# Fitting a helical minibinder to a hydrophobic sheet

How does a small helical protein get a grip on the face of a β-sheet? The target here, a cytoplasmic protein from Gammaproteobacteria, presented strands lined with aliphatic and aromatic side chains, bordered by polar groups and several glutamates. A binder had to cover the greasy middle while accommodating a rim that is comfortable in water.

The target sequence was: MTQIQELTYQLGQVNYEGHTFDCLPIHGEQEVLQVIVSELDAMPIFVTITDTQILCITYLCKQTEIQPKRIAELNKTMLELNVAMPLSSFAIVEDYYVVFGAMATSSSFNEVCKELITLASNAYDALEAIENYLV

The starting minibinder, 66 residues long, was: MKRTRLSLKEQLIGVAYFLFEVPMGQKDREKFLNKEESYSPEEKAEIQAKIDKLAKDLIEEYEKAR

The predicted pose of the binder on its target:
């Protein structure tokens, strides 16, 4: 049983701080787990596990959705917001804006639950923060 | 804004870039620290082909699972 498979089973059994988790494993060469946090279900979170890290990511928008004249302003704002964002951060992957969190592969299950709930909450806040920047 | 405008397929394409960038990000960081040049056009084409295949595979597996 892979660590992703173990995580899938554990998340399916738990109510953590009033949230349940809807998990959909996406099988492939590299395993990905889609997680939807109850009551914070605006966007799925994608989880993958490497030798060293548990990585969680959710996708906000593409750069092409941002007002071109305000891209530099948005990028600076996201960097400034990162120091106040708990447990995850704004980032860019290719031409996507994301909320991204990383923890050690040895992290406890409770730490993973807290990361997921917090990332989901941050994603809601992120969508609100970027709304005025969208074309 | 209550939810992303990105389709699930667009998100999985993003995940393919992310999954590839974890190992490639380490290589890029080493190039930066050693003051090496960026990837050649041939290397970029190979990287893109791997990402495209990964994205296709992720989308197919998602459709099987949903």
């Amino acid at each position: 049983m892979t660590q992703i498979q173990e995580l899938t089973y554990q998340l399916g059994q738990v109510n953590y701080e009033g949230h349940t988790f809807d998990c959909l494993p996406i099988h492939g060469e590299q395993e990905v787990l889609q997680v939807i946090v109850s009551e914070l279900d605006a966007m799925p979170i994608f989880v993958t596990i490497t030798d060293t890290q548990i990585l969680c990511i959710t996708y906000l928008c593409k750069q092409t959705e941002i007002q071109p004249k305000r891209i530099a302003e948005l990028n600076k704002t996201m960097l400034e917001l990162n120091v106040a964002m708990p447990l995850s951060s704004f980032a860019i992957v290719e031409d996507y804006y994301v909320v991204f969190g990383a923890m050690a592969t040895s992290s406890s299950f409770n730490e993973v639950c807290k990361e997921l709930i917090t990332l989901a909450s941050n994603a809601y806040d992120a969508l609100e923060a970027i709304e005025n920047y969208l074309v | 804004m209550k939810r992303t405008r990105l389709s699930l397929k667009e998100q999985l394409i993003g995940v393919a870039y992310f999954l590839f960038e974890v190992p490639m990000g380490q290589k890029d960081r080493e190039k930066f620290l050693n003051k090496e040049e960026s990837y050649s056009p041939e290397e970029k084409a190979e990287i893109q082909a791997k990402i495209d295949k990964l994205a296709k595979d992720l989308i197919e597996e998602y459709e099987k699972a949903r």

Every structure and outcome that follows came from computational prediction and assessment of the interface, not from measurement.

In the starting model, the binder's first helix lay across the sheet, with Val15, Phe18 and Leu19 facing it. The N-terminal loop reached toward the target's Leu127 and Leu134, while the third helix rested by the target's Leu24 and Ile26.

## The first and third helices

We began with E61Q, in the third helix, and it was predicted to strengthen binding. The binder's glutamate had rested against the target's Ile26 and His27, whereas glutamine, similar in size but neutral, kept only His27. Elsewhere, the target's Glu94 gained a contact with the binder's Glu21 and a salt bridge with its Lys35. The local contacts did not explain the gain. E61Q was carried forward.

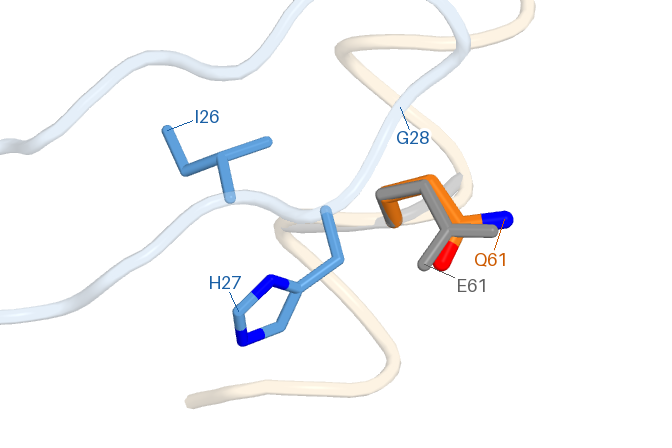
E61Q is shown with the old side chain in gray, the new one in orange, and the target's Ile26, His27 and Gly28 in blue. Here and below, any dashes link polar atoms that lie close in one sampled model; some don't hold up in repeat predictions, and the text doesn't count them.

Next came G14S+Y17L+Y62S, which was predicted to weaken binding greatly. In the binder's first helix, the Gly14 backbone had hydrogen-bonded to the target's Tyr59, and Tyr17 had leaned on the target's Glu94. In the third helix, Tyr62 had covered the target's Leu24 and Ile26. The variant could not be placed reliably on the target, so its contacts were unknown. Crowding at position 14 or the loss of either ring could have been responsible. None of these substitutions was kept.

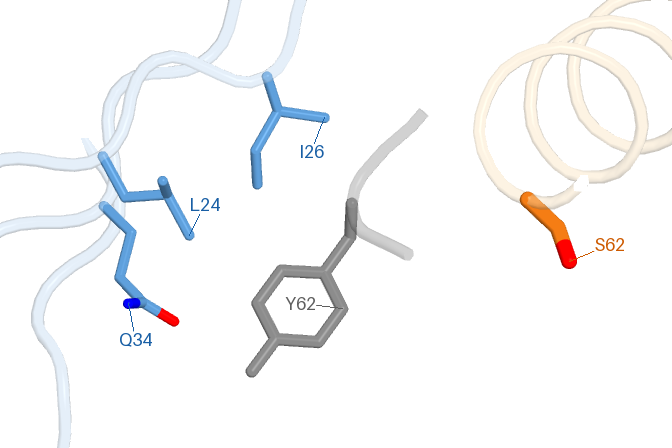
Y62S is shown near the target's Leu24, Ile26 and Gln34, with the variant laid onto the earlier design's pose.

## The binder's outer surface and the edge of the sheet

K9E reversed a charge on the first helix and left predicted binding essentially unchanged. Neither lysine nor glutamate made lasting contact with the target, which probably explained the indifference. Lys9 stayed.

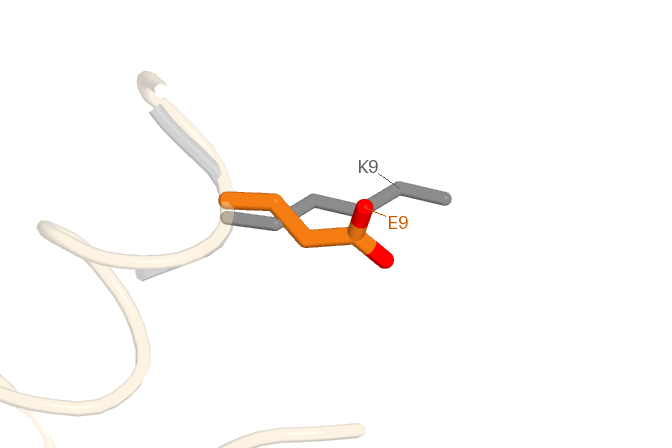
K9E is shown, with no target residue near enough to draw.

P23S, at the end of the first helix, was expected to help. Neither residue engaged the target, and the only contact change was that the binder's Glu21 no longer rested against the target's Glu94. Serine restores the backbone NH that proline lacks, so it may have let the helix end settle differently, but the contacts gave no firm explanation. The best design so far became E61Q+P23S.

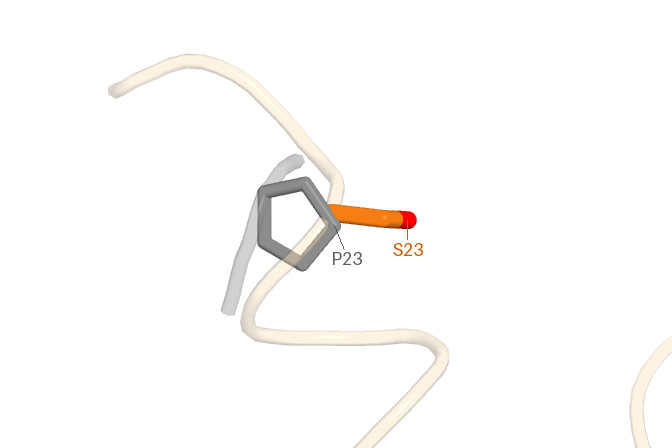
P23S is shown, with no target residue within drawing range.

On that background K9E was tried again, and it made no appreciable difference to predicted binding. Position 9 still had no stable partner on the target with either charge, and lysine was retained.

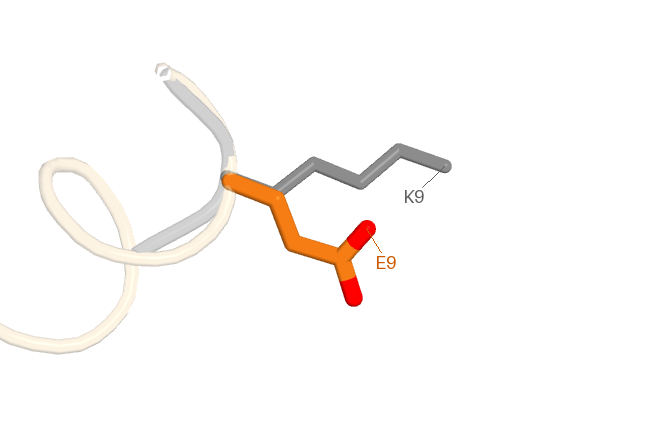
K9E is shown in a close-up with no nearby target residue to draw.

Q61E, restoring the starting residue, was predicted to be about neutral. By now the binder's Gln61 touched both Ile26 and His27 of the target, and glutamate did the same. The earlier advantage of glutamine therefore seemed to depend on context, rather than on any dislike of charge here. Gln61 remained.

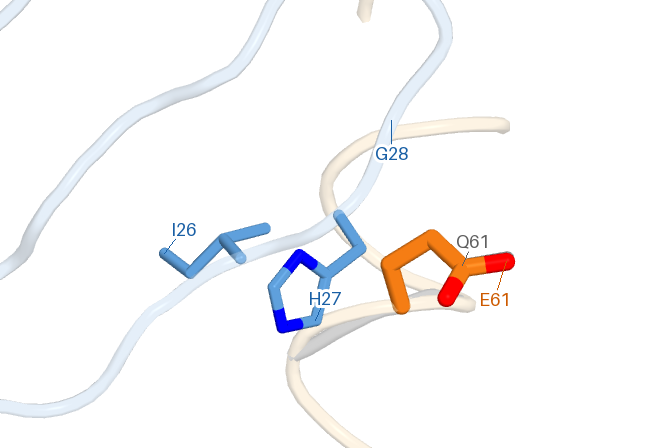
Q61E is shown beside the target's Ile26, His27 and Gly28.

K27E, a charge reversal in the second helix, was expected neither to help nor to hurt. As at position 9, neither side chain held a contact with the target, and the substitution was dropped.

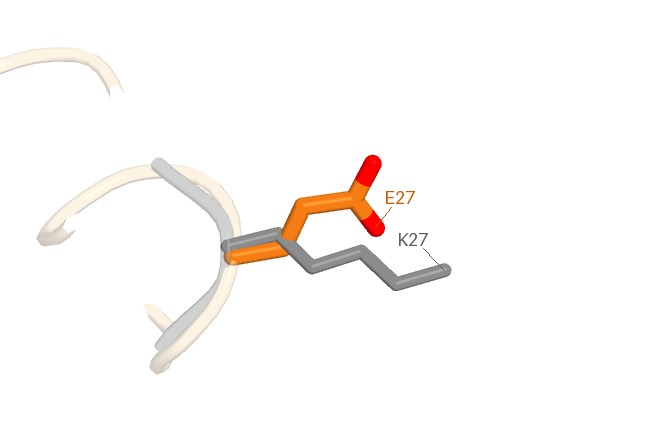
K27E is shown, with no target residue close enough to appear.

## The N-terminal loop and the third helix

K2Y+L6I+R66L altered both ends of the binder and was predicted to weaken binding. The binder's Leu6 had nestled against the target's Tyr59, Cys61 and Tyr96; isoleucine kept these and added Leu60. Position 2 only grazed the target before and after, and position 66 lost a faint touch on the target's Leu24.

Other contacts shifted too. The binder's Thr4 gained a hydrogen bond to the target's Tyr59 backbone, and its Glu10 a salt bridge to the target's Lys62. Meanwhile its Met1 lost the target's Leu127 and the hydrogen bond to Glu131, and its Leu19 left the target's Val32. Isoleucine branches closer to the backbone and may have reseated the loop, though no substitution could be singled out. The variant was set aside.

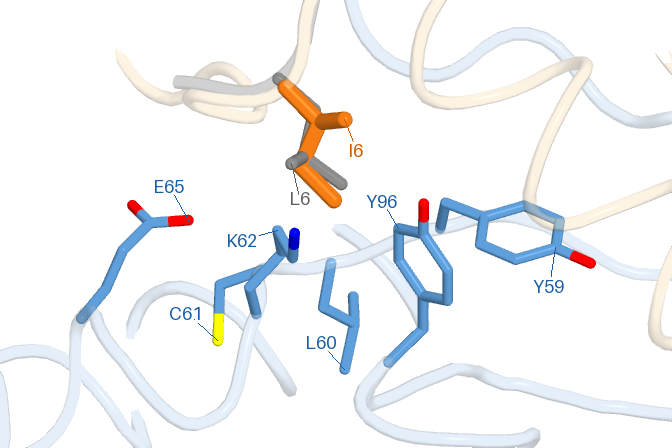
L6I is shown among the target's Tyr59, Leu60, Cys61, Lys62, Glu65 and Tyr96.

R29F+Y39L+D57E was expected to hurt and was not kept. Binder positions 29, in the second helix, and 39, in a loop, had no steady target contact in either form. In the third helix, Asp57 had lain against the target's Gly28 and hydrogen-bonded to the Glu29 backbone. The longer glutamate did both but brought its charge near that of Glu29. The binder's Gln26 gained a hydrogen bond to the target's Thr50, while its Lys35 lost the salt bridge and its Met1 left the target's Leu127. Repulsion was one possible cause, and a disturbed binder fold another.

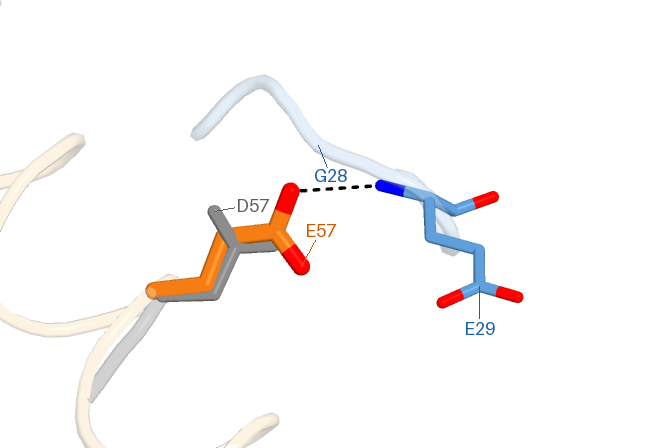
D57E is shown next to the target's Gly28 and Glu29.

With M1V, predicted binding stayed about level. The binder's methionine had stretched across the target's Leu127, Glu131 and Leu134, with a backbone hydrogen bond to Glu131. The shorter valine merely brushed Glu131. Those terminal contacts apparently contributed little, perhaps because pinning down a flexible chain end has its own cost. Met1 stayed.

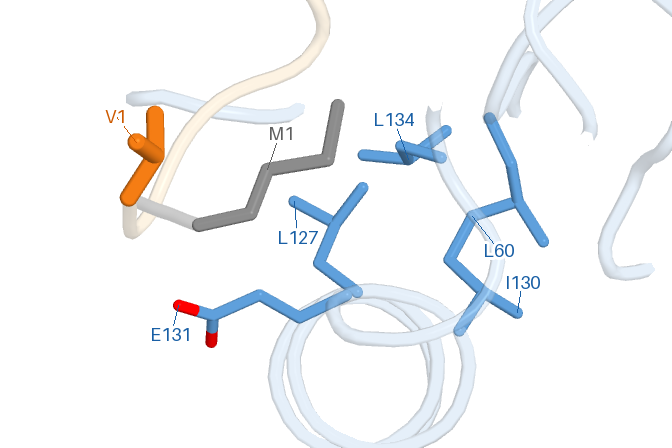
M1V is shown with the target's Leu60, Leu127, Ile130, Glu131 and Leu134.

M1G+L12Y+Y62M was predicted to weaken binding. Glycine gave up the N-terminal contacts. In the first helix, Tyr12 kept leucine's contact with the target's Phe46, reached Ile26 and hydrogen-bonded to Gln34. The binder's Met62, however, did not hold the target's Leu24 and Ile26 as tyrosine had. Its Asp57 also lost the hydrogen bond, and its Leu58 left the target's Val32. Since M1V had been tolerated, a loosened third helix seemed the likelier cause, whether from the missing ring at 62 or the added bulk at 12. The variant was discarded.

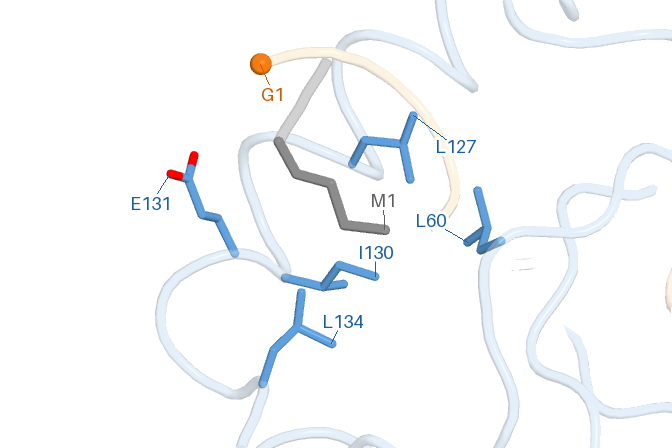
M1G is shown with the target's Leu60, Leu127, Ile130, Glu131 and Leu134.

## The face of the sheet

V22Y+D57H+A65L enlarged three side chains and was expected to hurt. Near the end of the first helix, Tyr22 kept valine's contact with the target's Leu55, added Thr50 and hydrogen-bonded to Gln53. The binder's His57 stayed on the target's Gly28 but moved its hydrogen bond from the Glu29 backbone to that of His27. Leucine at 65, like alanine, touched the target's Leu24. However, the binder's Leu58 and Gln61 lost the target's Val32 and His27, respectively, again suggesting a less well seated third helix. Nothing was carried forward.

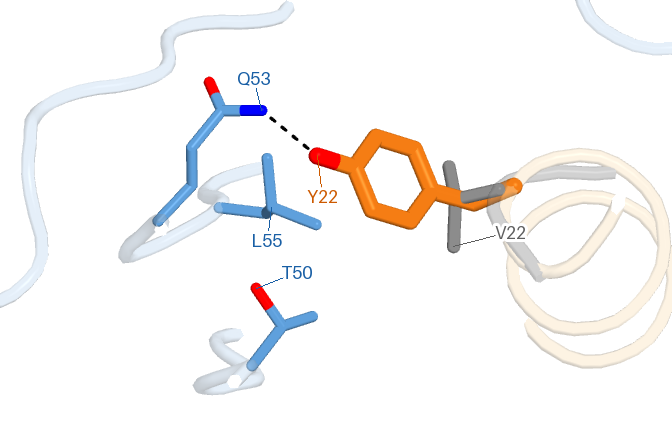
V22Y is shown beside the target's Thr50, Gln53 and Leu55.

V15Y, alone at the center of the first helix, was predicted to weaken binding. Valine had fitted among the target's Val32, Phe46 and Tyr59, with a backbone hydrogen bond to Tyr59. Tyrosine preserved all this, reached the target's Ile57 and hydrogen-bonded to its Thr48 backbone. Yet the binder's Leu19 and Leu58 both came away from the target's Val32. The large ring probably made its own contacts at the expense of its neighbors, and Val15 stayed.

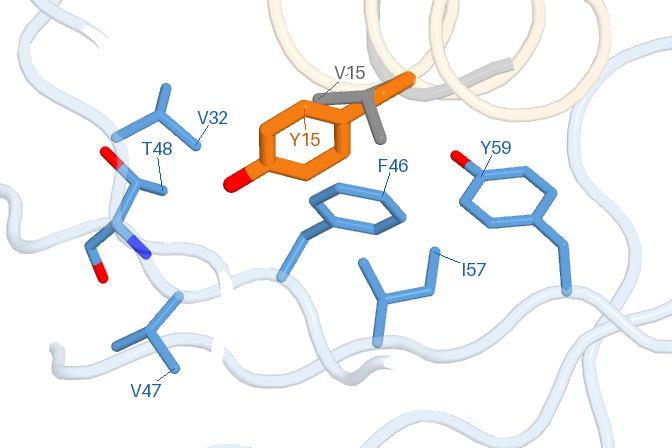
V15Y is shown among the target's Val32, Phe46, Val47, Thr48, Ile57 and Tyr59.

L8R+M24L+E36D was predicted to strengthen binding. In the best design so far, Leu8, early in the first helix, had only skimmed the target's Gln34, Pro44 and Phe46. Arginine lay against Pro44 and Phe46 and hydrogen-bonded to Gln34. Its long carbon chain and polar tip suit such a boundary between greasy and polar surface. Binder loop positions 24 and 36 had no lasting target contact before or after, so L8R was the plausible contributor, although it was never tested alone. All three were kept.

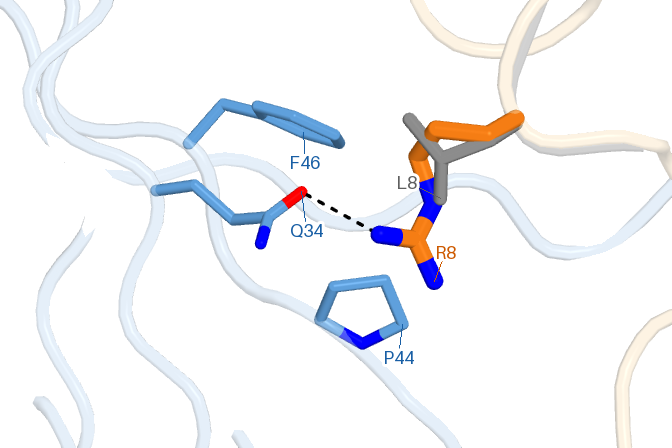
L8R is shown with the target's Gln34, Pro44 and Phe46.

## The target's loop around Glu29

R3K+D57E+Q61E was expected to hurt. The binder's Arg3 had rested on the target's Ala42, whereas lysine only brushed Ala42, Met43 and Leu127. Glutamate at 57 lost aspartate's contact with the target's Gly28 and its hydrogen bond to the Glu29 backbone, leaving like charges close together. Position 61 kept its partners. The binder's Gln26 gained a hydrogen bond to the target's Thr50, while the target's Glu94 lost both the salt bridge from the binder's Lys35 and the nearby charge of its Glu21. The variant was not adopted.

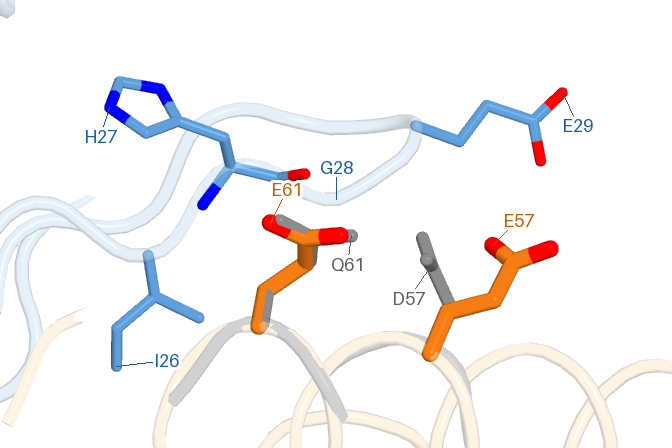
Q61E and D57E are shown along the target's Ile26, His27, Gly28 and Glu29.

E10D+D57E+Q61E left predicted binding much the same and was not adopted either. Binder position 10 hydrogen-bonded to the target's Tyr96 through its backbone, and the shorter side chain preserved that bond. The binder's Glu61 kept the target's Ile26 and His27. This time its Glu57 lay against the target's Gly28 and Glu29 and retained the hydrogen bond, despite the like charge. D57E+Q61E could thus be tolerated, which cast suspicion on R3K in the preceding variant, though compensation by E10D was also possible.

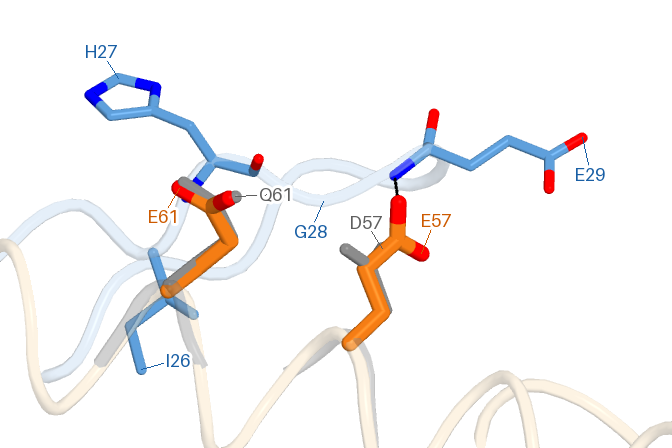
D57E and Q61E are shown beside the target's Ile26, His27, Gly28 and Glu29.

## The whole interface

The best design overall was L8R+P23S+M24L+E36D+E61Q. It was predicted to bind far more strongly than the start, with a confidently modelled interface.

Its sequence was: MKRTRLSRKEQLIGVAYFLFEVSLGQKDREKFLNKDESYSPEEKAEIQAKIDKLAKDLIEQYEKAR

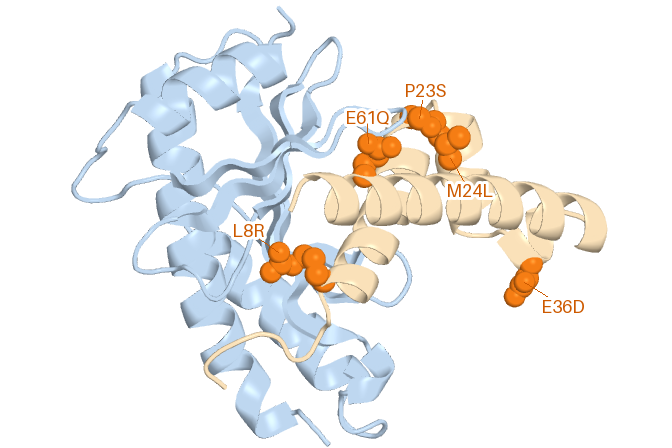
The final complex is shown with the target in pale blue, the binder in pale orange, and the side chains that differ from the start as orange spheres.

So what did this target want? The predictions favored a hydrophobic first helix fitted closely to the sheet. The binder's compact Val15 sat among the target's Val32, Phe46 and Tyr59, and its aromatic Phe18 covered the target's Leu55, Ile57, Val93 and Phe100. The binder's Leu12, Leu19 and Val22 completed that face, with Gly14 close against the target and Leu6 anchoring the preceding loop. Phe18 and Leu19 were never varied, so their importance rested on contacts alone.

At the rim, the favored binder had a long hydrogen-bond donor at position 8, arginine at 3, aspartate at 57 reaching the target's backbone, and an aromatic ring at 62 over the target's Leu24 and Ile26, although those preferences came from combined substitutions. Serine was favored over proline at 23, while glutamine's advantage at 61 depended on context. Charge at 9 and 27 mattered little, as did shortening Met1 to valine.

The predictions argued against tyrosine at 15, against changing Gly14, Tyr17 and Tyr62 together as tried here, and against bulky substitutions that added hydrogen bonds while the binder's leucines lost their hold on the target's Val32.